User: A binder that lies along a protein's β-strands has to satisfy backbone hydrogen bonds while fitting its side chains among charged and greasy neighbors. How does an 88-residue minibinder manage that against this GH32 C-terminal domain-containing protein from Streptomyces?

Target: MSRAFDLTARLEPTGNASLRLLTTPDGSEYLDIRLDADAGELVVDRDHASLDPRARGGSYRILCATDRSIDLRVVVDHSIAEIFLTTTGQVLTLRFYPTGQGEWRLQAHSTPGTPLRYAIDVWELHPLVIKEPSPGVAAPAPTSP

Starting binder: MAFFIIRGLDPPDGDAEYGYHLEFELDGDDDILDLPPPKLVKNGEPLEVYFEADSLEEAEEKIEEINNMSDDELYAFRDESRERYLNR

This is the structural model for those sequences.
């Protein structure tokens, strides 16, 4: 799979779940998105995202409603991820500096004894022709595709 | 048991090379879903393929079969799978 992708996922908050992105074939690097259903939180965890010892780890926690499906959109461009909770409009942007080359795997985990259903759309993106943003723009504009 | 629906997705406005939809259910001891991505675009056409599997191993085998099909085989499988899904 390409290291540039646009993914949407629907998670049911009936148990704890994990969605691992950019997982290397040997499992040594991954970006971990966890649902902590007991806490009502989505946890984005960089602790395993890079083997480079200079890369920062850490976790981000976002409150989420546990009485409805959780809809995520994740846009990755190699080392930058934007994570959208589409039901709340929250956005998290992070860097994670993976060192892995080549293809990656999508992985999902669930708590034993609590079946979870996943619905996932993935678009693998072409490498972008990057235009540098103009620093003098009066309002921020998204980076052009 | 695992339940899988696999569909090809129409490419958005030229920004994506390949798109697919997966539906599945996990129940287990920290199971890792390591499915090969289904190759469901032929001659620029995204193909909708429907199948169900009783296990992740069965699903993986089916996706590998799909990825190794000739174009003629894949079109025939798509048509058969759609009919089964609509008549289920």
């Amino acid at each position: 799979m390409s290291r540039a992708f646009d993914l949407t996922a629907r998670l049911e908050p009936t148990g704890n779940a994990s969605l691992r992105l950019l997982t290397t074939p040997d499992g040594s690097e991954y970006l971990d998105i966890r649902l902590d259903a007991d806490a009502g939180e989505l946890v984005v965890d960089r602790d395993h995202a890079s083997l480079d010892p200079r890369a920062r780890g850490g976790s981000y926690r976002i409150l989420c409603a546990t009485d409805r499906s959780i809809d995520l959109r994740v846009v990755v461009d190699h080392s930058i991820a934007e994570i959208f909770l589409t039901t709340t409009g929250q956005v998290l942007t992070l860097r994670f500096y993976p060192t892995g080359q080549g293809e990656w795997r999508l992985q999902a985990h669930s708590t034993p004894g609590t079946p979870l259903r996943y619905a996932i759309d993935v678009w693998e993106l072409h490498p972008l022709v990057i235009k540098e943003p103009s620093p003098g723009v009066a309002a921020p504009a998204p980076t052009s595709p | 048991m695992a339940f899988f629906i696999i569909r090809g997705l129409d490419p958005p406005d030229g920004d994506a090379e390949y798109g697919y939809h997966l539906e599945f259910e996990l129940d287990g001891d920290d199971d890792i879903l390591d499915l090969p991505p289904p190759k469901l675009v032929k001659n620029g056409e995204p193909l909708e393929v429907y199948f169900e599997a009783d296990s992740l191993e069965e699903a993986e085998e089916k996706i590998e079969e799909i990825n190794n099909m000739s174009d003629d085989e894949l079109y025939a499988f798509r048509d058969e799978s759609r009919e089964r899904y609509l008549n289920r």

Advisor: Structures and binding outcomes here are all computed, with nothing measured. Residues numbered above 100 belong to the target, and the rest to the binder unless stated otherwise. The binder's second strand pairs with the target from Leu116 to Val122, the preceding loop follows Trp123 to His126, and its third strand meets Arg105 to His109. Each trial is compared with the baseline, the best design so far.

User: After L9F+F24M+L33F, does binding go down?

Advisor: Yes, predicted binding falls sharply. In the baseline, first-strand Leu9 packs against Asp121 and Trp123, second-strand Phe24 against Ala108, Tyr118 and Ile120, and third-strand Leu33 pairs with Ala108's backbone. The variant has no reliable pose, so reshaping three hydrophobic residues may spoil the fit.

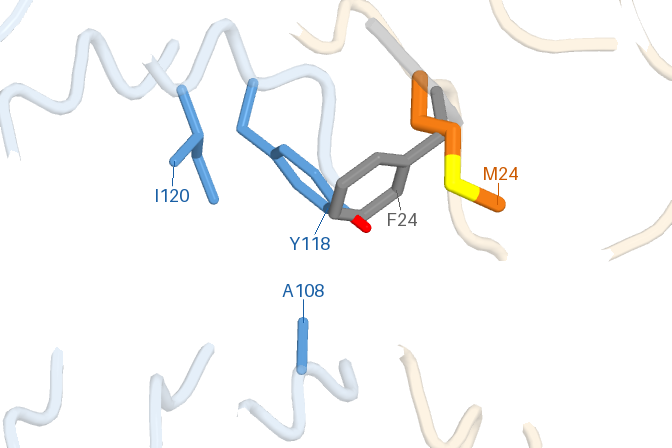
F24M beside target Ala108, Tyr118 and Ile120, with the old side chain gray, the new orange and target residues blue. Dashes in these pictures mark polar contacts in a single prediction; only those that persist from model to model count as bonds in the text.

User: Is it correct that D15Y+Y18K+L22G outperforms the baseline?

Advisor: No, it is predicted to underperform badly. Loop residues Asp15 and Tyr18 and strand residue Leu22 make backbone hydrogen bonds to His126, Glu124 and Ile120, respectively. The variant cannot be placed confidently; flexible glycine may loosen the pairing strand.

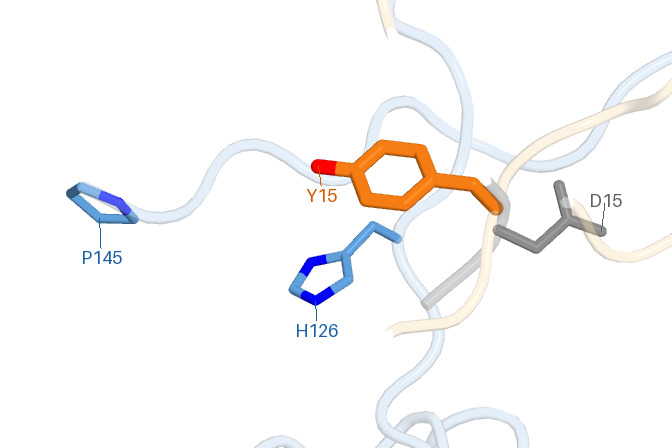
D15Y with target His126 and Pro145.

User: Consider D15E+E23K. Does it raise, lower or preserve binding?

Advisor: It lowers predicted binding greatly. Glu15 keeps the backbone bond to His126, but second-strand Lys23 loses the salt bridge to Arg117 and only grazes Tyr118. A positive charge probably suits that arginine poorly.

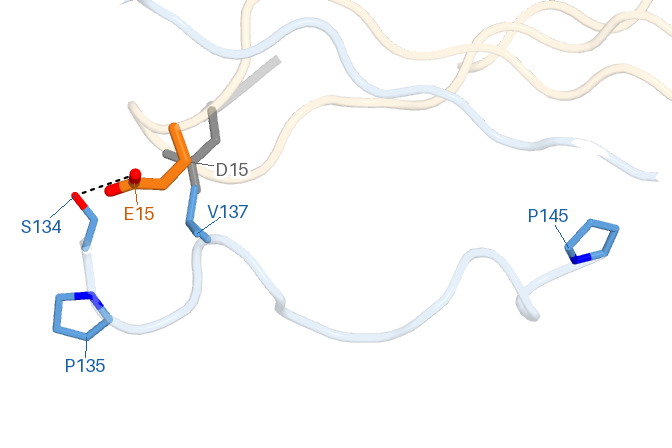
D15E with target Ser134, Pro135, Val137 and Pro145.

User: Does E25V+D30E bring about stronger binding?

Advisor: No, modelled binding weakens greatly. Second-strand Glu25 rests against Pro115, while loop residue Asp30 brushes His109 and Ser110. With no dependable pose for the variant, the cause is unclear.

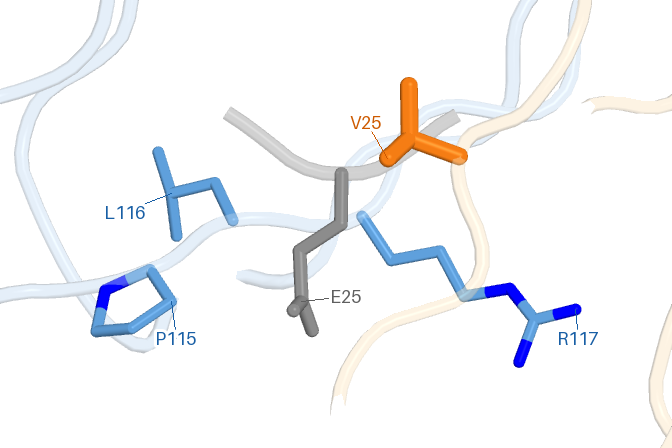
E25V overlaid on the baseline pose, near target Pro115, Leu116 and Arg117.

User: Following E17I+H21N+E25Q, how does the binder compare?

Advisor: It is expected to bind far worse. Loop residue Ile17 keeps its backbone bond to Glu124 and extends its packing from His126 to Glu124 and Leu125. Asn21 still hydrogen-bonds to Asp121, and Gln25 touches Arg117 as well as Pro115. These contacts do not explain the decline.

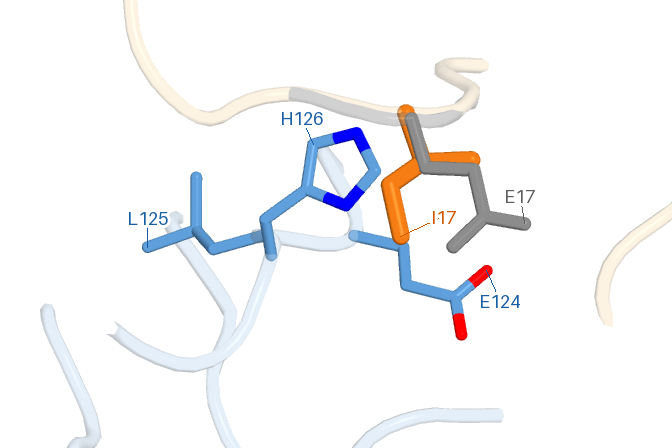
E17I with target Glu124, Leu125 and His126.

User: Would D27L+D29Y disrupt binding?

Advisor: Yes, severely, according to the prediction. In the loop after the second strand, Asp27 hydrogen-bonds to Gly113's backbone and touches Pro115, while Asp29 meets Pro112. No convincing pose remains, perhaps because this turn needs small polar residues.

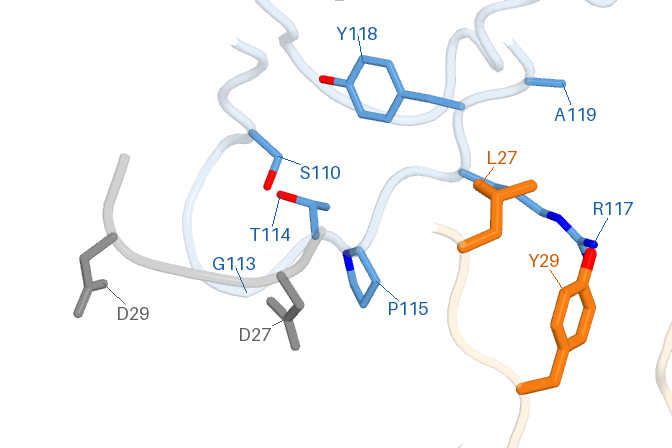
D27L+D29Y overlaid on the baseline pose, near target Ser110, Gly113, Pro115 and Arg117.

User: Does binding drop with P12K+D34V?

Advisor: Yes, computed binding goes down. Loop residue Pro12 packs against Trp123, whereas Lys12 finds no lasting partner. Third-strand Val34 touches Glu103 and Arg105 but cannot make aspartate's salt bridge to the arginine. The pose also shifts, taking Leu9 off Asp121 and Trp123.

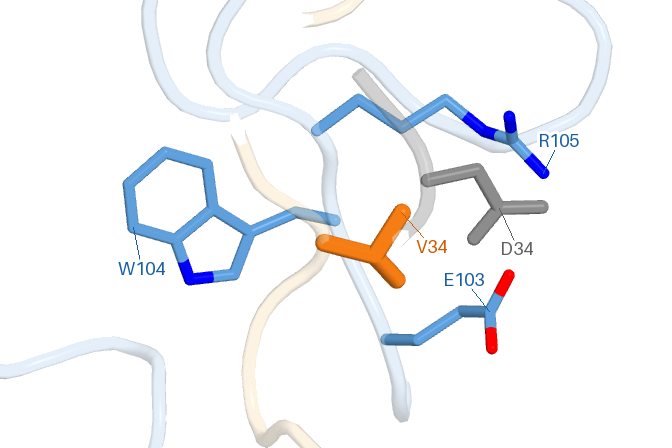
D34V near target Glu103, Trp104 and Arg105, with the old binder overlaid on the new pose.

User: Would it be accurate to say F24L+E25M+D29L beats the baseline?

Advisor: No, it is predicted to underperform. Leu24 holds Tyr118 but loses the ring's contacts with Ala108 and Ile120. Met25 and Leu29 give up packing on Pro115 and Pro112 for glancing contacts. Thinner packing may explain the loss.

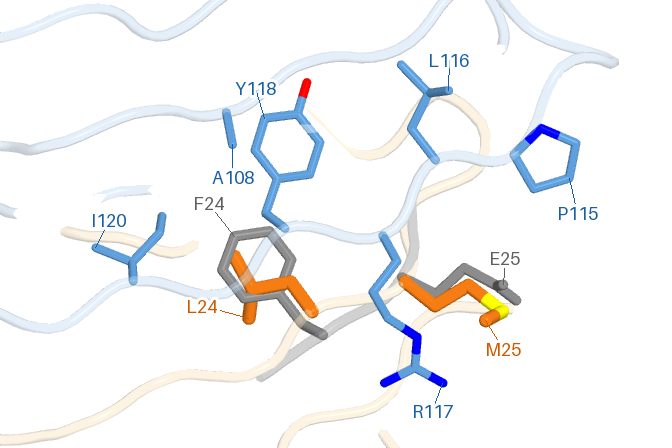
F24L+E25M with target Ala108, Pro115, Arg117, Tyr118 and Ile120.

User: Take G14E+D15N. Is binding raised, lowered or preserved?

Advisor: Predicted binding is raised, and this becomes the baseline. Loop residue Gly14 only skims His126, whereas Glu14 forms a salt bridge with Lys131. Asn15 keeps the backbone bond to His126. Glu17 gains packing on Glu124, while Ala16 loses its packing on Trp123 and Tyr18 its bond to Glu124. The new charge pair plausibly helps, though neither substitution is tested alone.

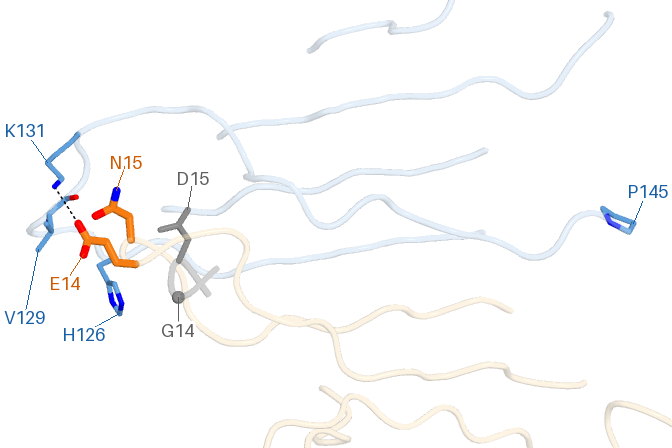
G14E+D15N with target His126, Val129, Lys131 and Pro145.

User: Does P12K+L26E strengthen binding beyond this baseline?

Advisor: No, much weaker binding is expected. Leu26, ending the second strand, only brushes Pro115 and Leu116 in this baseline; Glu26 pairs with Leu116's backbone and packs against Tyr118. Lys12 again abandons Trp123, which may outweigh those gains.

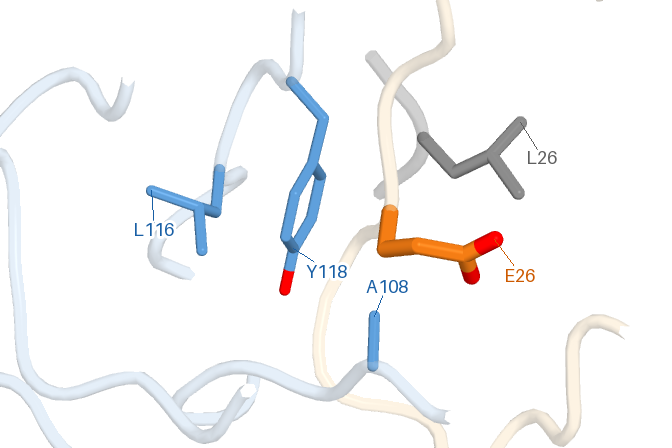
L26E with target Ala108, Leu116 and Tyr118.

User: How does the binder fare following R7Y+P12E?

Advisor: It binds far worse in the prediction. First-strand position 7 has no steady target contact before or after. Glu12 leaves Trp123, and Asp10 loses its backbone hydrogen bond to that residue. With either charge failing to keep the contact, proline's compact, rigid ring seems useful here.

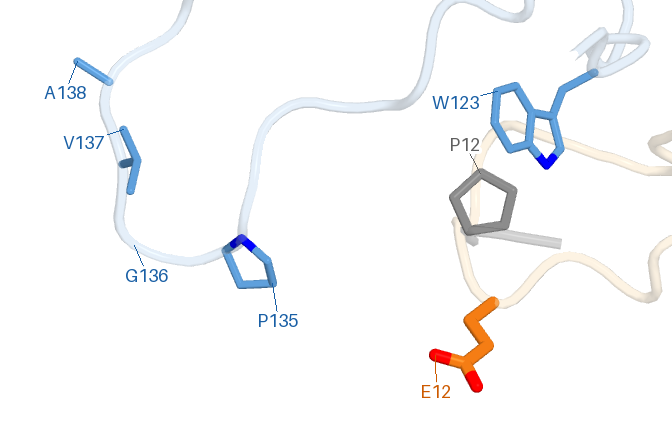
P12E with target Trp123 and Pro135 to Ala138.

User: Would E14G+D30E impair binding?

Advisor: Yes, modelled binding suffers. Restoring Gly14 removes the Lys131 salt bridge. Asp30 hydrogen-bonds to His109 in this baseline, but the longer Glu30 merely grazes Gln107 and Ala108. Either loss could contribute.

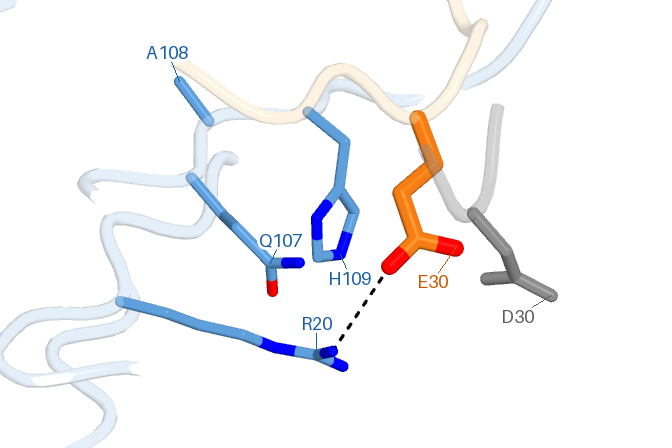
D30E near target Arg20, Gln107, Ala108 and His109, with the old binder overlaid on the new pose.

User: After E14S+H21N, does binding decline?

Advisor: Yes, predicted binding declines steeply. Ser14 trades the Lys131 salt bridge for a backbone hydrogen bond to His126, and Asn21 retains the bond to Asp121. Glu25 gains a salt bridge to Arg117, but Glu17 loses contacts with Glu124 and His126. Both trials containing H21N fare badly, so histidine may offer more than its hydrogen bond.

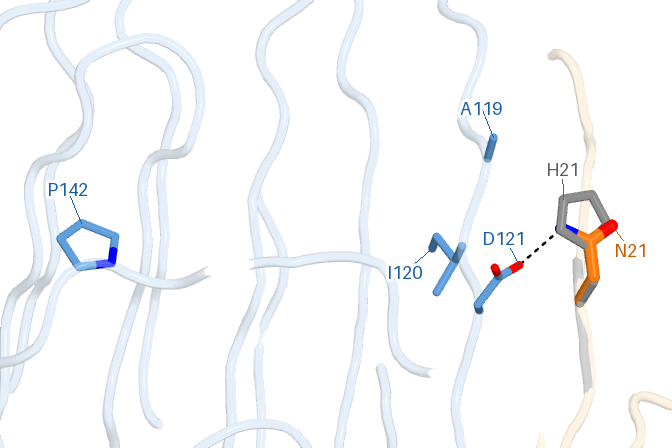
H21N with target Ala119, Ile120, Asp121 and Pro142.

User: Is it correct that P12K+A16S+D34N outperforms the baseline?

Advisor: No, it falls far short in the calculation. Loop position 16 barely reaches the target as alanine or serine, and Asn34 packs against Arg105 as aspartate does. The clearest change is again the loss of Pro12's contact with Trp123.

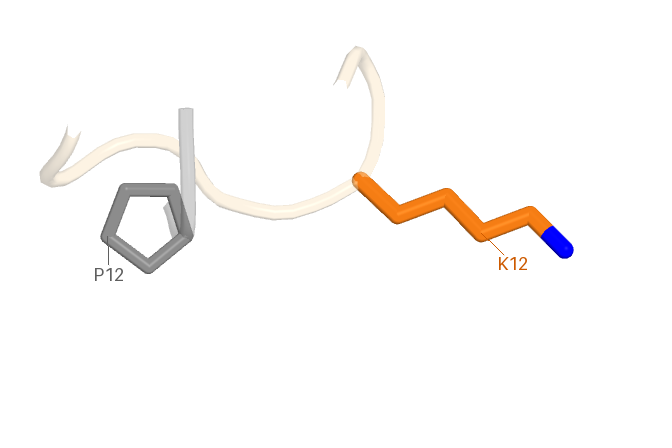
P12K with the old binder overlaid on the new pose, and no target residue close enough to draw.

User: Consider A16S+L22I+L26E. Does binding rise, fall or hold?

Advisor: Predicted binding rises, making this the baseline. Ser16 remains peripheral, and Ile22 keeps the backbone bond to Ile120, with a β-branched side chain that generally suits strands. Glu26 replaces leucine's faint contacts with hydrogen bonds to Ser110 and Leu116's backbone, and Ile32 gains packing on His109. Credit cannot be divided, but A16S and L26E both appear earlier alongside P12K, which strengthens the suspicion against that lysine.

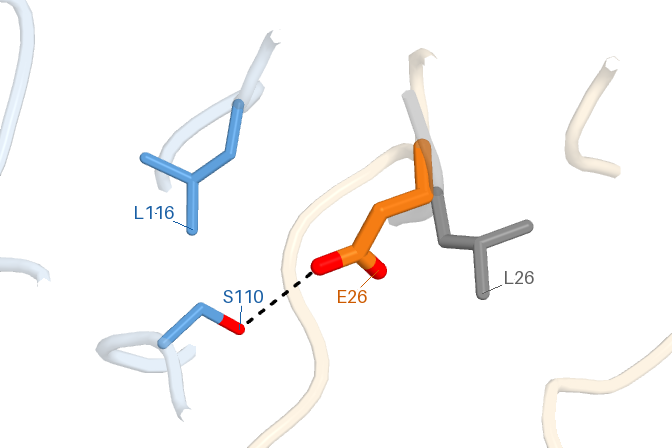
L26E with target Ser110 and Leu116.

User: Does P12K+E17Y+D29N yield stronger binding?

Advisor: No, it is expected to be much weaker. In the baseline, Pro12 meets Trp123, Glu17 pairs with and packs against Glu124, and Asp29 makes a backbone hydrogen bond to Ser110. The variant's placement is too uncertain to show which contacts survive.

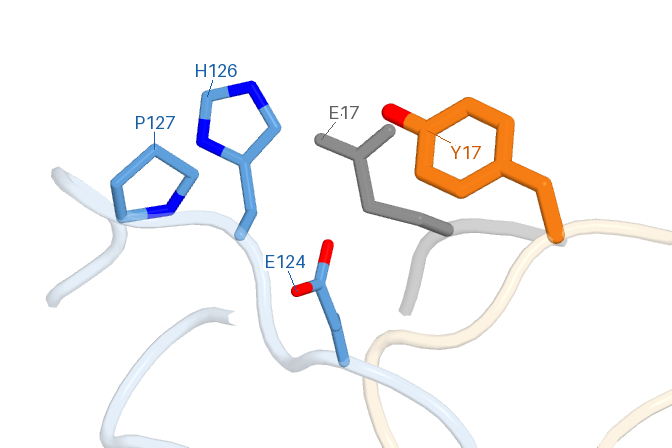
E17Y overlaid on the baseline pose, near target Glu124, His126 and Pro127.

User: Following D10T+I22Q+D30P, how does binding compare?

Advisor: It is predicted to be far worse. Thr10 in the loop and Gln22 in the strand retain their backbone bonds to Trp123 and Ile120. Pro30 loses aspartate's hydrogen bond to His109 and packing on Pro112. Glu26 also releases Ser110, and Glu17 sits near the like charge of Glu124. A disturbed polar network may be responsible.

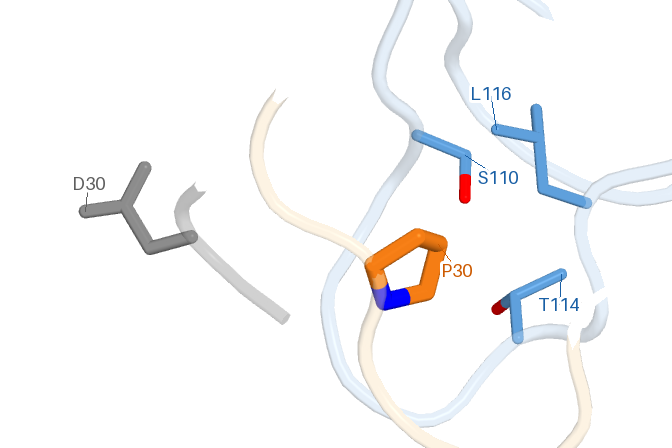
D30P with target Ser110, Thr114 and Leu116.

User: Would N15R+Y20L disrupt binding?

Advisor: Yes, computed binding is badly disrupted. Arg15 and second-strand Leu20 keep their backbone bonds to His126 and Val122, but leucine loses tyrosine's packing against target Met1 and Val122. The smaller side chain may cover that patch poorly, although arginine could share the blame.

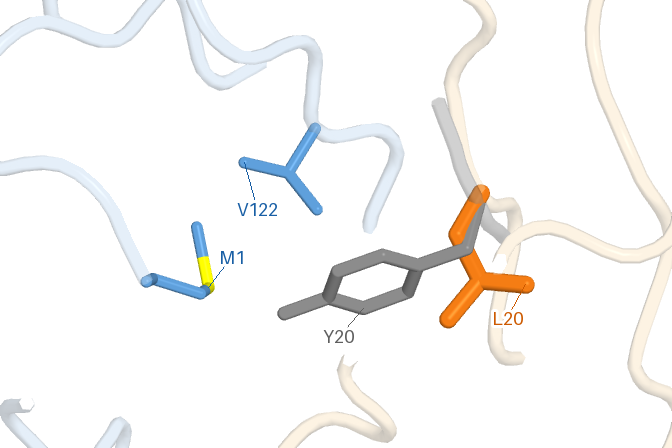
Y20L with target Met1 and Val122.

User: Which design is best overall?

Advisor: The one carrying G14E+D15N+A16S+L22I+L26E, which has a confidently modelled interface and is predicted to bind far better than the start.

Final binder: MAFFIIRGLDPPDENSEYGYHIEFEEDGDDDILDLPPPKLVKNGEPLEVYFEADSLEEAEEKIEEINNMSDDELYAFRDESRERYLNR

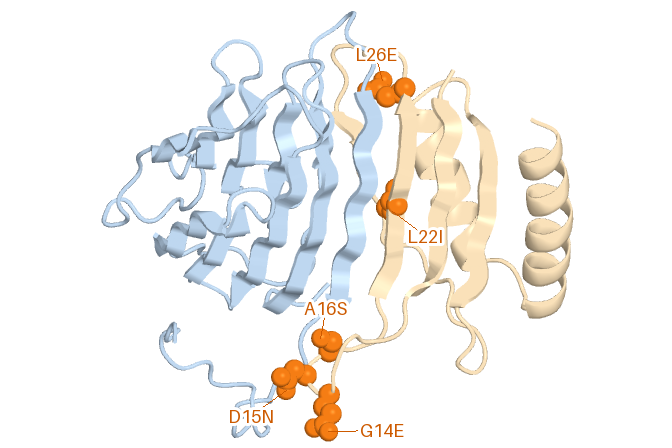
The final complex, with the target pale blue, the binder pale orange and side chains that differ from the start as orange spheres.

User: What does this target want from a binder?

Advisor: The predictions favor backbone pairing through binder positions 20, 22, 24 and 26, extended by 15 and 17 on one side and 33 and 35 on the other. Over that framework, they favor Leu9 and Pro12 against Trp123, aromatic rings at 20 and 24, histidine at 21 facing Asp121, and a hydrophobic residue such as isoleucine at 22.

Acidic side chains suit the basic and polar patches: Glu23 and Glu25 at Arg117, Asp34 at Arg105, Glu26 at Ser110 and the short Asp30 at His109. Glu14 with Asn15 is also favored, although the Lys131 salt bridge is not a steady feature of the final model.

The predictions discourage charged replacements for Pro12, lysine at 23, smaller side chains at 20 and 24, and bulky hydrophobic residues at 27 and 29. Because the substitutions come in groups, each preference remains an inference.